Side-chain swaps in a nanobody against an actinomycete adenylate kinase

The target was an adenylate kinase from Actinomycetes, possibly a single domain of the full protein. The site covered part of its helical surface and the neighboring loops, which offered hydrophobic side chains, a few charges and exposed backbone.

Target sequence: MALSLVVPIFGPPAAGKTTLTLRLGSASGRRVFRLREHVSKEVLAATATSSEQLGWIDEFTVAEALRSYFKAAHDDPDVHTVLLDNFPGSANQVDQLLTTLWMLTPTPHIEAIEVVTDVRTLKQRARNRKVCHRCERDPISDPRLPAIPSSDDPWQCAHCGSLLHPRRGDSPRLLKARMQRYHHTAAGIRAGFTDSGITVTQLDTTNTIDGAAELLAPLLISRSRSL

Starting nanobody (VHH): QVQLVESGGGSVQAGGSLRLSCAASGVLSGIVIMGWFRQAPGKQREFVAAIRTSDGKTYYADSVKGRFTITRDNAKNTMYLQMDSLKPEDTAVYYCNAKKRASGGGFEDYWGQGTQVTVSS

Folding the sequences together gives this model.
Amino acid sequence: MALSLVVPIFGPPAAGKTTLTLRLGSASGRRVFRLREHVSKEVLAATATSSEQLGWIDEFTVAEALRSYFKAAHDDPDVHTVLLDNFPGSANQVDQLLTTLWMLTPTPHIEAIEVVTDVRTLKQRARNRKVCHRCERDPISDPRLPAIPSSDDPWQCAHCGSLLHPRRGDSPRLLKARMQRYHHTAAGIRAGFTDSGITVTQLDTTNTIDGAAELLAPLLISRSRSL
Amino acid sequence: QVQLVESGGGSVQAGGSLRLSCAASGVLSGIVIMGWFRQAPGKQREFVAAIRTSDGKTYYADSVKGRFTITRDNAKNTMYLQMDSLKPEDTAVYYCNAKKRASGGGFEDYWGQGTQVTVSS
Repeated sequence: MALSLVVPIFGPPAAGKTTLTLRLGSASGRRVFRLREHVSKEVLAATATSSEQLGWIDEFTVAEALRSYFKAAHDDPDVHTVLLDNFPGSANQVDQLLTTLWMLTPTPHIEAIEVVTDVRTLKQRARNRKVCHRCERDPISDPRLPAIPSSDDPWQCAHCGSLLHPRRGDSPRLLKARMQRYHHTAAGIRAGFTDSGITVTQLDTTNTIDGAAELLAPLLISRSRSL
Repeated sequence: QVQLVESGGGSVQAGGSLRLSCAASGVLSGIVIMGWFRQAPGKQREFVAAIRTSDGKTYYADSVKGRFTITRDNAKNTMYLQMDSLKPEDTAVYYCNAKKRASGGGFEDYWGQGTQVTVSS
């Protein structure tokens, strides 16, 4: 069965979006789209790091990444569902996503998810989040995937034994800037979906990310079968 | 439940213009996107243009940007595709499409029968 479900997942920084997609994306027939994984090392390096840029990738690069990815996903008979981790990030990116998906025949179902989390929990998760530079060989040395610490040492990677590090984007200055960007863009993202007849479902991760994943799992199963 | 009828196809010389129309009838509540696809012989059907019914925002395939214009007359439930600066590569059967909201967060596709556009060099 061809691609039948697309799940954009957006929300504030440190809300658990990547943990959620890692957990849900491991099921058969599911794939996870992370924009940074579909962009050249040169583009990543050019956009890296200032609070003003916040890792912003230009419109042309985004459009080409989406077009290439979803053509490949559409053509792959083993792919039924794509989860988009932390995308879209703006109203313009909603339009780019919808344009890409409307090029597909048939058009997949779209289930937009906004993760909601209280501010205290966001700050605590950002302080505690660790990454592994060895397991995640990021092209510009800015790994973002959450690492699992060893039971013996919370600063040791359970997978490879290497020292874990805080995620760079979770520094207080960068986290504040990322929250401000989210506050400025979220209404436009919601409007972009609802104006196109796509409901935005809110998913609360304040208590646990695992509990939120359990709430979302039946929805994903139901929607992937309705084509 | 939704019927779409295309008109306005025909033959034209390269550089010429055509205007396609798509009249919609039936149960039209819940239509959120209308658009055009095309299919050349031996090729897969491809997206051309779309218009969102709520606010009139338009979307175009890269191959037609700047040459084609999609519009909608809400009072007549009719969508138009103005095709200017036509090229032989635009030769295809053009299909009107409407996407209607379905229960469960998906869309139902409705298609017209198609209208032939032929562009001679």

The structures and outcomes were all computed rather than measured, so read every effect on binding as a prediction. Numbering runs sequentially along each chain and follows no antibody scheme. Each step was made on the best design so far, called the working design, and compared with it.

Step 1 was F107R in CDR3, where the binder's phenylalanine had rested against target I198. The variant scored below the starting design and was dropped. The arginine only grazed target W102, P108, I110, S196 and I198. That patch was largely hydrophobic, so a flexible, charged side chain was probably a poor substitute for an aromatic ring.

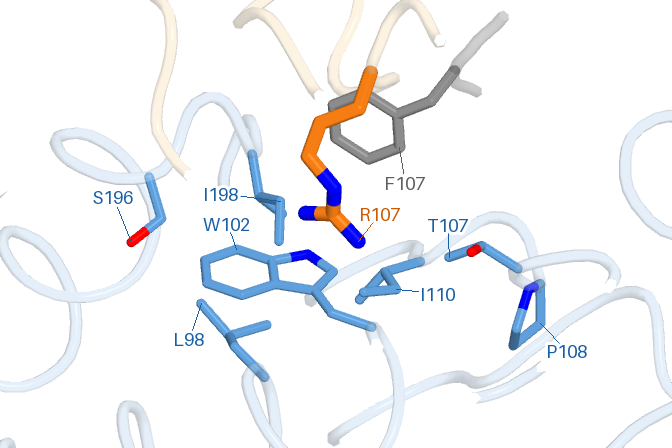
Binder F107R near target W102, I110 and I198, with the old side chain in gray, the new one in orange and target residues in blue. Each close-up shows one of several predicted models, with close polar atoms joined by dashes; only those that persist from model to model count as bonds in the text.

Step 2 tried R101N, also in CDR3, on an arginine that only brushed target G197. It scored about level with the working design, so R101 stayed. The asparagine made the same faint contact, suggesting that neither length nor charge mattered much there at this stage.

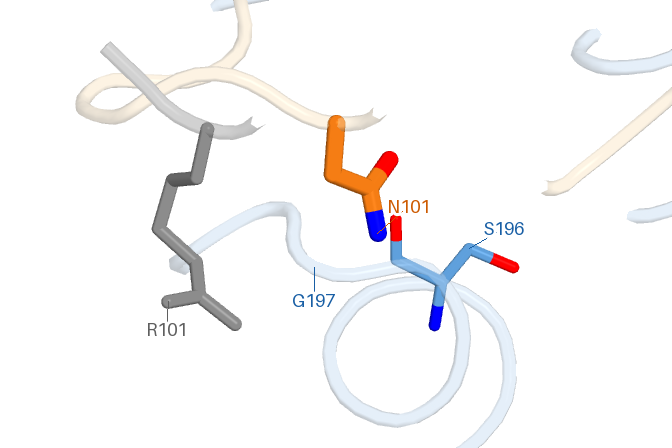
Binder R101N beside target S196 and G197.

Step 3 was G106S, at a CDR3 glycine whose backbone hydrogen-bonded to target H109. This scored above the working design and replaced it. The serine also hydrogen-bonded to H109, and new hydrogen bonds appeared from binder R52 to target T99, from binder K99 to the backbone of target W102, and between the backbones of binder G105 and target G197. Serine adds a hydroxyl and is less flexible than glycine, which may have settled the loop against the target.

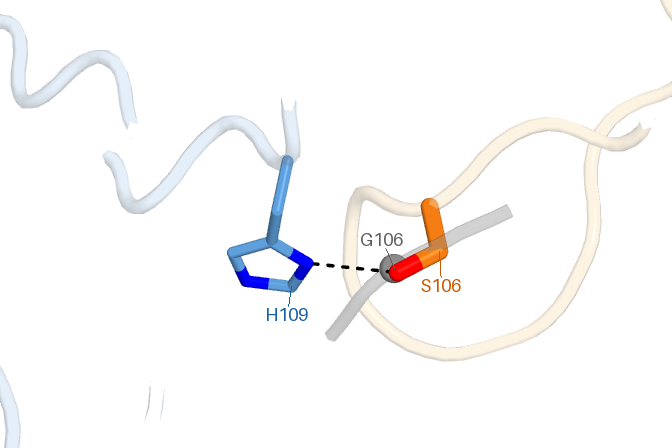
Binder G106S next to target H109.

Step 4 combined S106H and F107M. The serine had held its hydrogen bond to target H109, while the phenylalanine by now lay against target W102, T107 and I198. The pair scored far below the working design and was discarded. Binder H106 leaned on target H109, but M107 made only glancing contacts and the pose shifted. Binder G105 lost its backbone bonds to target I110 and G197, although binder D109 gained hydrogen bonds to target T107. Losing both the ring and the backbone pairing was a plausible cause, but neither swap could be blamed alone.

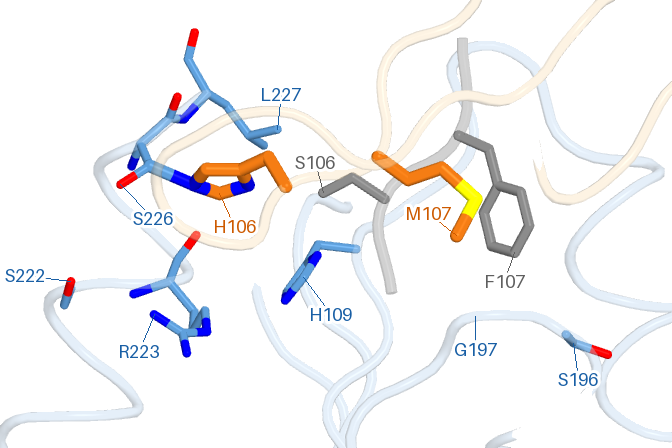
Binder S106H and F107M, with target H109, S196 and G197 among the residues shown.

Step 5 moved to CDR2 with R52K. The arginine had formed a salt bridge with target D95 and a hydrogen bond with target T99. Lysine scored above it and was carried forward. It kept the salt bridge and gave up the hydrogen bond, so the contacts did not explain the gain.

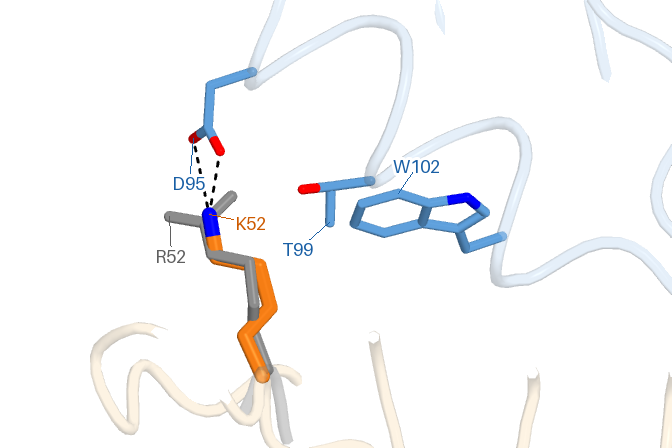
Binder R52K with target D95, T99 and W102.

In step 6, K52A replaced that same lysine, the partner of target D95. The result fell below the working design, and K52 stayed. Alanine made no lasting contact with the target. Since both arginine and lysine had reached D95, the likely requirement was a long, positively charged side chain facing the carboxylate.

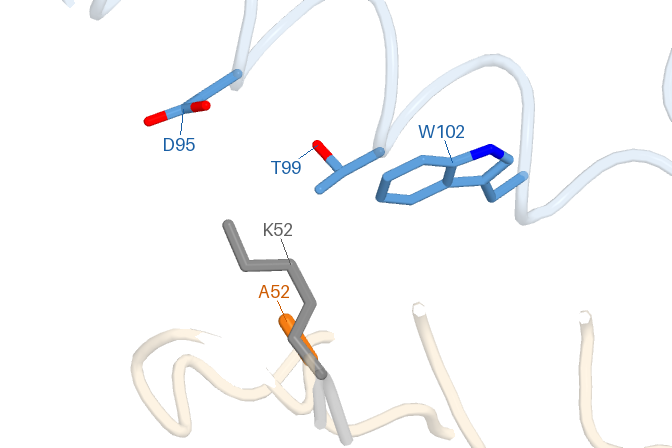
Binder K52A with target D95, T99 and W102.

Step 7 was G104D, at a CDR3 glycine that lightly touched target H109, I110, E111, G197 and T199. It scored far below the working design and was not kept. The aspartate only brushed H109. Binder G105 lost its backbone bonds to target I110 and G197, and binder S106 lost its bond to H109. New contacts elsewhere, including a salt bridge from binder K57 to target D95, did not compensate. A negative charge near target E111, or a change in the loop's preferred shape, may have pulled this stretch away.

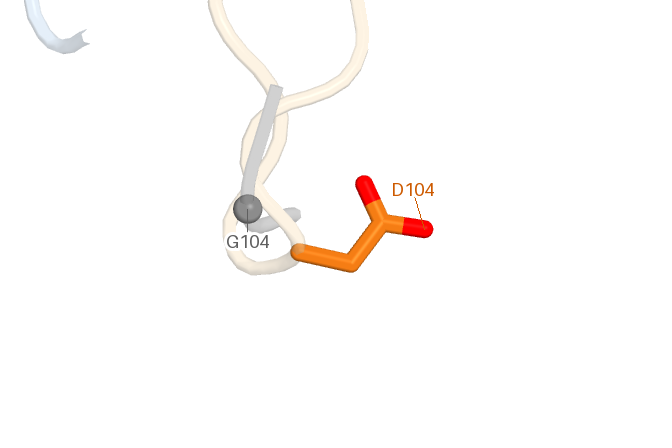
Binder G104D, with the old binder laid onto the new pose and no target residue near enough to draw.

Step 8 made the swap S106G, removing the side chain that hydrogen-bonded to target H109. The glycine version scored far below the working design, so serine remained. Binder G106 scarcely reached H109, and binder K99 lost its hydrogen bond to the backbone of target L104. This agreed with step 3, now with K52 present, and suggested that the serine supported contacts beyond its own.

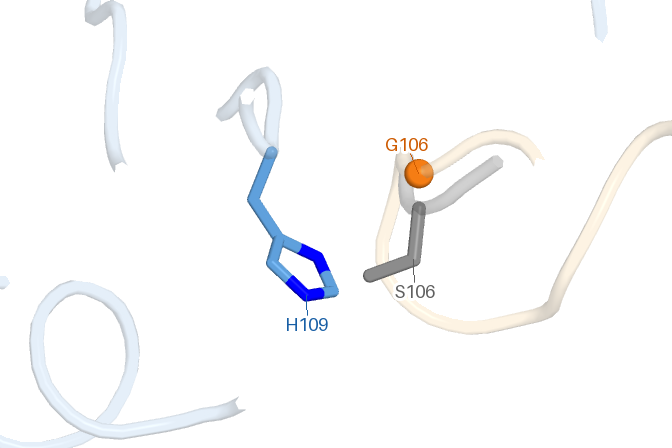
Binder S106G next to target H109.

Step 9 paired G105Y with S106T. The glycine had made backbone-to-backbone bonds with target I110 and G197, and the serine had bonded to target H109. Together they scored about even with the working design and were not adopted. The tyrosine kept the I110 bond and lay against target H109 and R223, while the threonine made only light contacts. Binder R101 and G104 gained hydrogen bonds to the backbones of target D195 and T199, respectively. However, binder K99 lost its bonds to the target backbone, binder F107 came off target T107, and binder K65 approached the like charge of target R67. The gains and losses may have roughly canceled.

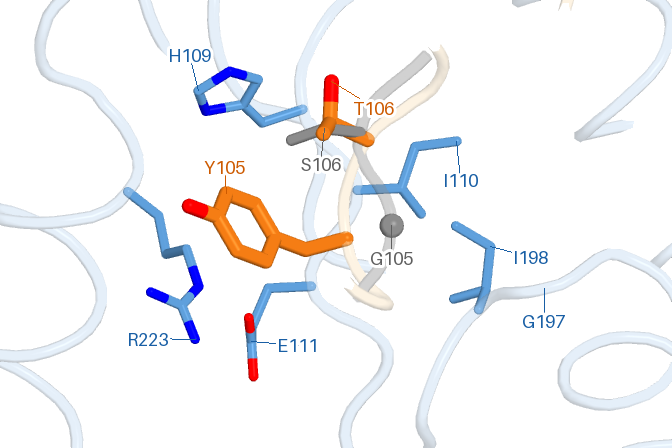
Binder G105Y and S106T among target H109, I110, G197 and R223.

Step 10 brought in K99W and G104S. Binder K99, in CDR3, had lain against target W102 and hydrogen-bonded to target T107 and the backbones of W102 and L104. Binder G104 had only skimmed the target loops. The variant scored far below the working design and was set aside. No reliable pose emerged, so there were no new contacts to interpret. Tryptophan cannot reproduce the multiple hydrogen bonds of a lysine ammonium group, which may have mattered, though G104S could also have contributed.

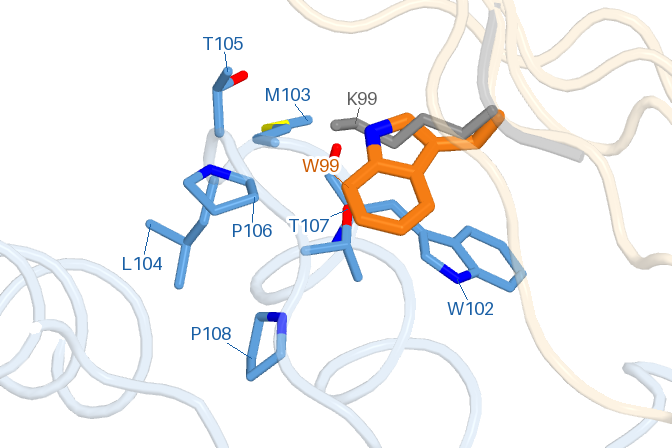
Binder K99W, laid onto the earlier design's pose, near target W102, L104 and T107.

Step 11 joined K99N to S103L, changing the lysine that engaged target W102, L104 and T107 along with a CDR3 serine that had no stable contact. This pair landed far below the working design and was dropped. The asparagine still touched W102 and bonded to T107, but the bonds to the target backbone were gone, and the leucine found no steady partner. Asparagine was probably too short to reach those carbonyls, although an effect of leucine on the loop could not be excluded.

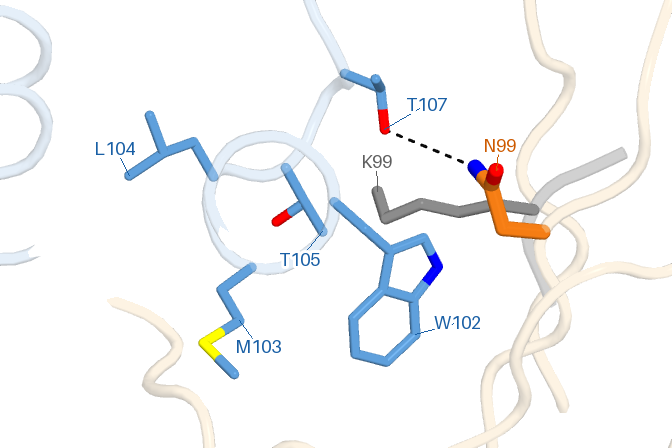
Binder K99N near target W102, L104 and T107.

Step 12 was K99L with F107I. Both old side chains had contacted target W102 and T107, with the lysine also bonding to the target backbone and the ring reaching target I198. The variant scored far below the working design, which stayed unchanged. Its placement on the target was too uncertain to read. Leucine has no side-chain hydrogen-bond donor and isoleucine has no flat ring, so either loss might have been responsible.

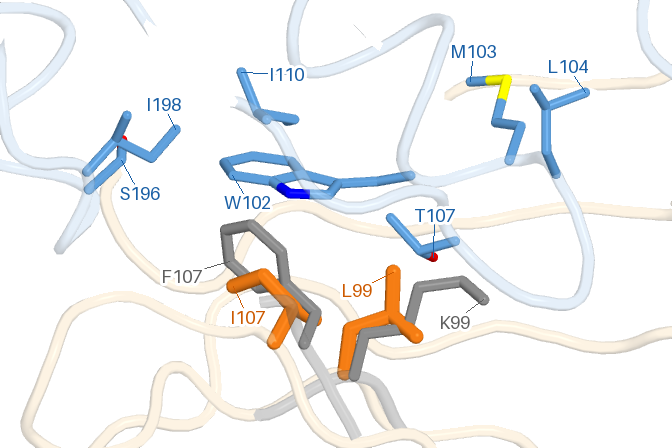
Binder K99L and F107I, laid onto the earlier design's pose, with target W102, L104, T107 and I198.

Step 13 tested G105N, at the glycine whose backbone paired with target I110 and G197. It scored below the working design, and glycine was retained. The asparagine kept the I110 bond, touched target I198, and hydrogen-bonded to target E111 and the backbone of T199. The G197 bond disappeared, as did the bond from binder S106 to target H109. The new polar contacts apparently did not repay those losses. Size alone seemed an unlikely cause, since tyrosine had been tolerated here alongside S106T.

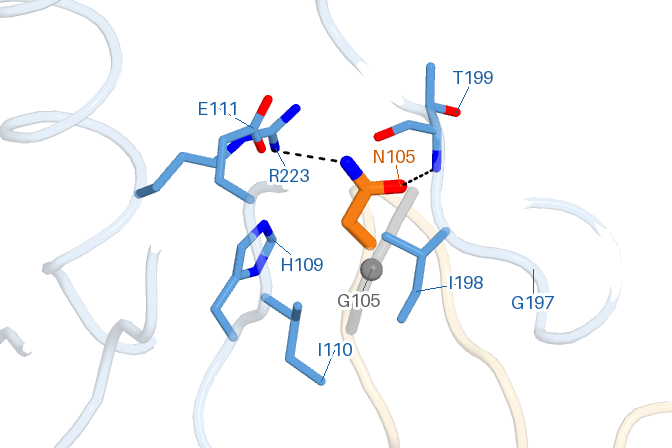
Binder G105N among target I110, E111, G197, I198 and T199.

Step 14 combined I33M in CDR1 with G104P. The isoleucine had sat against target W102, and the glycine had made light contacts around target H109 and G197. The pair scored above the working design and became the new one. Methionine reached target T99 as well as W102, while proline still only grazed the target. Binder K52, K99 and D109 gained packing against target W102, T107 and T105, respectively. The longer methionine may have covered the helix better, and proline may have stiffened CDR3 in a useful shape, but neither swap was tested alone.

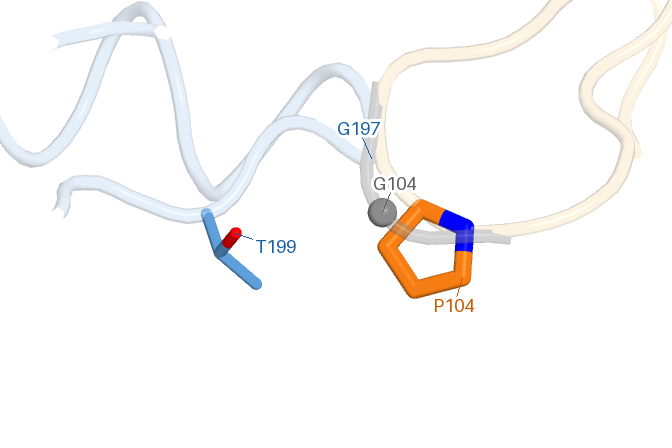
Binder G104P beside target G197 and T199.

Step 15 was F107Y, adding a hydroxyl to the ring that lay among target W102, T107 and I198. It scored on a par with the working design, so phenylalanine stayed. Tyrosine kept the packing against W102 and T107, lost that against I198, and hydrogen-bonded to target W102 and the backbone of S196. The shared ring probably did most of the work, with the new bonds perhaps just offsetting the cost of taking a hydroxyl out of water.

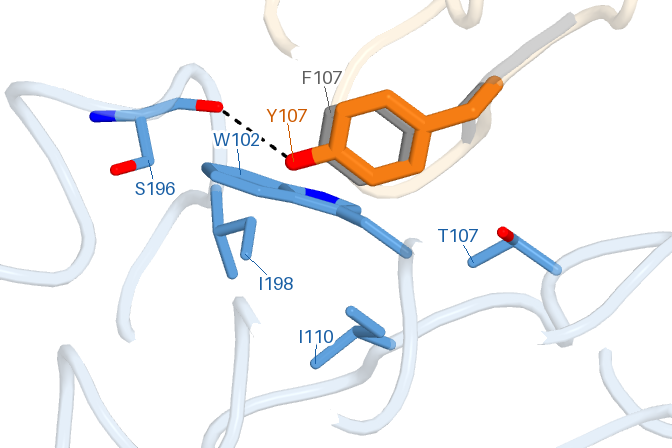
Binder F107Y with target W102, T107, S196 and I198.

Step 16 paired Y59W in CDR2 with F107V. The tyrosine had rested on target T99 and M103, and the phenylalanine on target W102, T107 and I198. The result scored far below the working design and was rejected. Tryptophan kept the tyrosine's partners, but valine no longer reached I198. The packing that binder K52, K99 and D109 had gained in step 14 was lost, though binder K57 formed a salt bridge with target D95. An underfilled hydrophobic patch would fit the other results at binder position 107, but the effect of Y59W was not separated out.

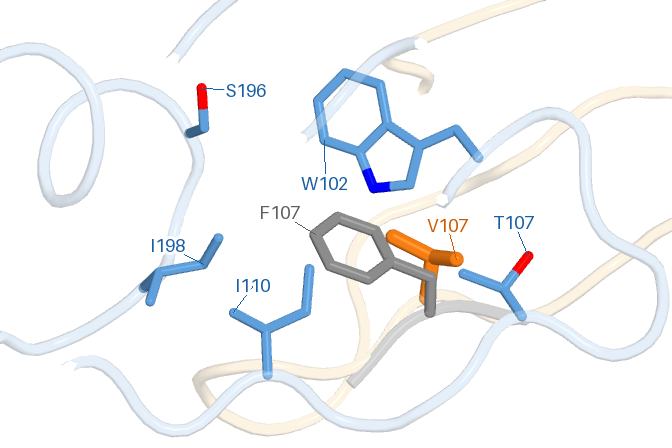
Binder F107V with target W102, T107 and I198.

The best design overall was the one from step 14, carrying I33M, R52K, G104P and G106S. It scored far above the starting nanobody, and its interface was predicted with confidence.

Final sequence: QVQLVESGGGSVQAGGSLRLSCAASGVLSGIVMMGWFRQAPGKQREFVAAIKTSDGKTYYADSVKGRFTITRDNAKNTMYLQMDSLKPEDTAVYYCNAKKRASPGSFEDYWGQGTQVTVSS

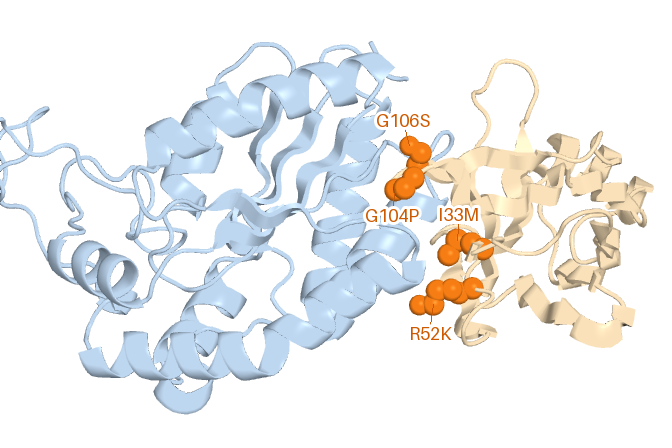
The whole final complex, with the target in pale blue, the binder in pale orange and the side chains that differ from the start as orange spheres.

For this target, the predictions favored a binder that surrounded target W102 and held CDR3 against the adjacent loops. That meant a lysine at binder position 99 to reach the target's backbone carbonyls, and an aromatic ring at 107, either phenylalanine or tyrosine, against target W102 and T107. They also favored serine at binder 106 for target H109, glycine at binder 105 for backbone pairing with target I110 and G197, and a positive side chain at binder 52, preferably lysine, opposite target D95. Binder M33 and P104 were favored as a pair, while binder F47 and Y59 covered target M103 in the final model.

The changes to avoid in the binder, by the same predictions, were aspartate at 104, asparagine at 105, glycine at 106 and alanine at 52. Every variant that replaced K99 or removed the ring at 107 also scored below its working design, although most of those carried a second swap. Extra hydrogen bonds did not by themselves improve predicted binding, particularly when they came at the expense of existing CDR3 contacts.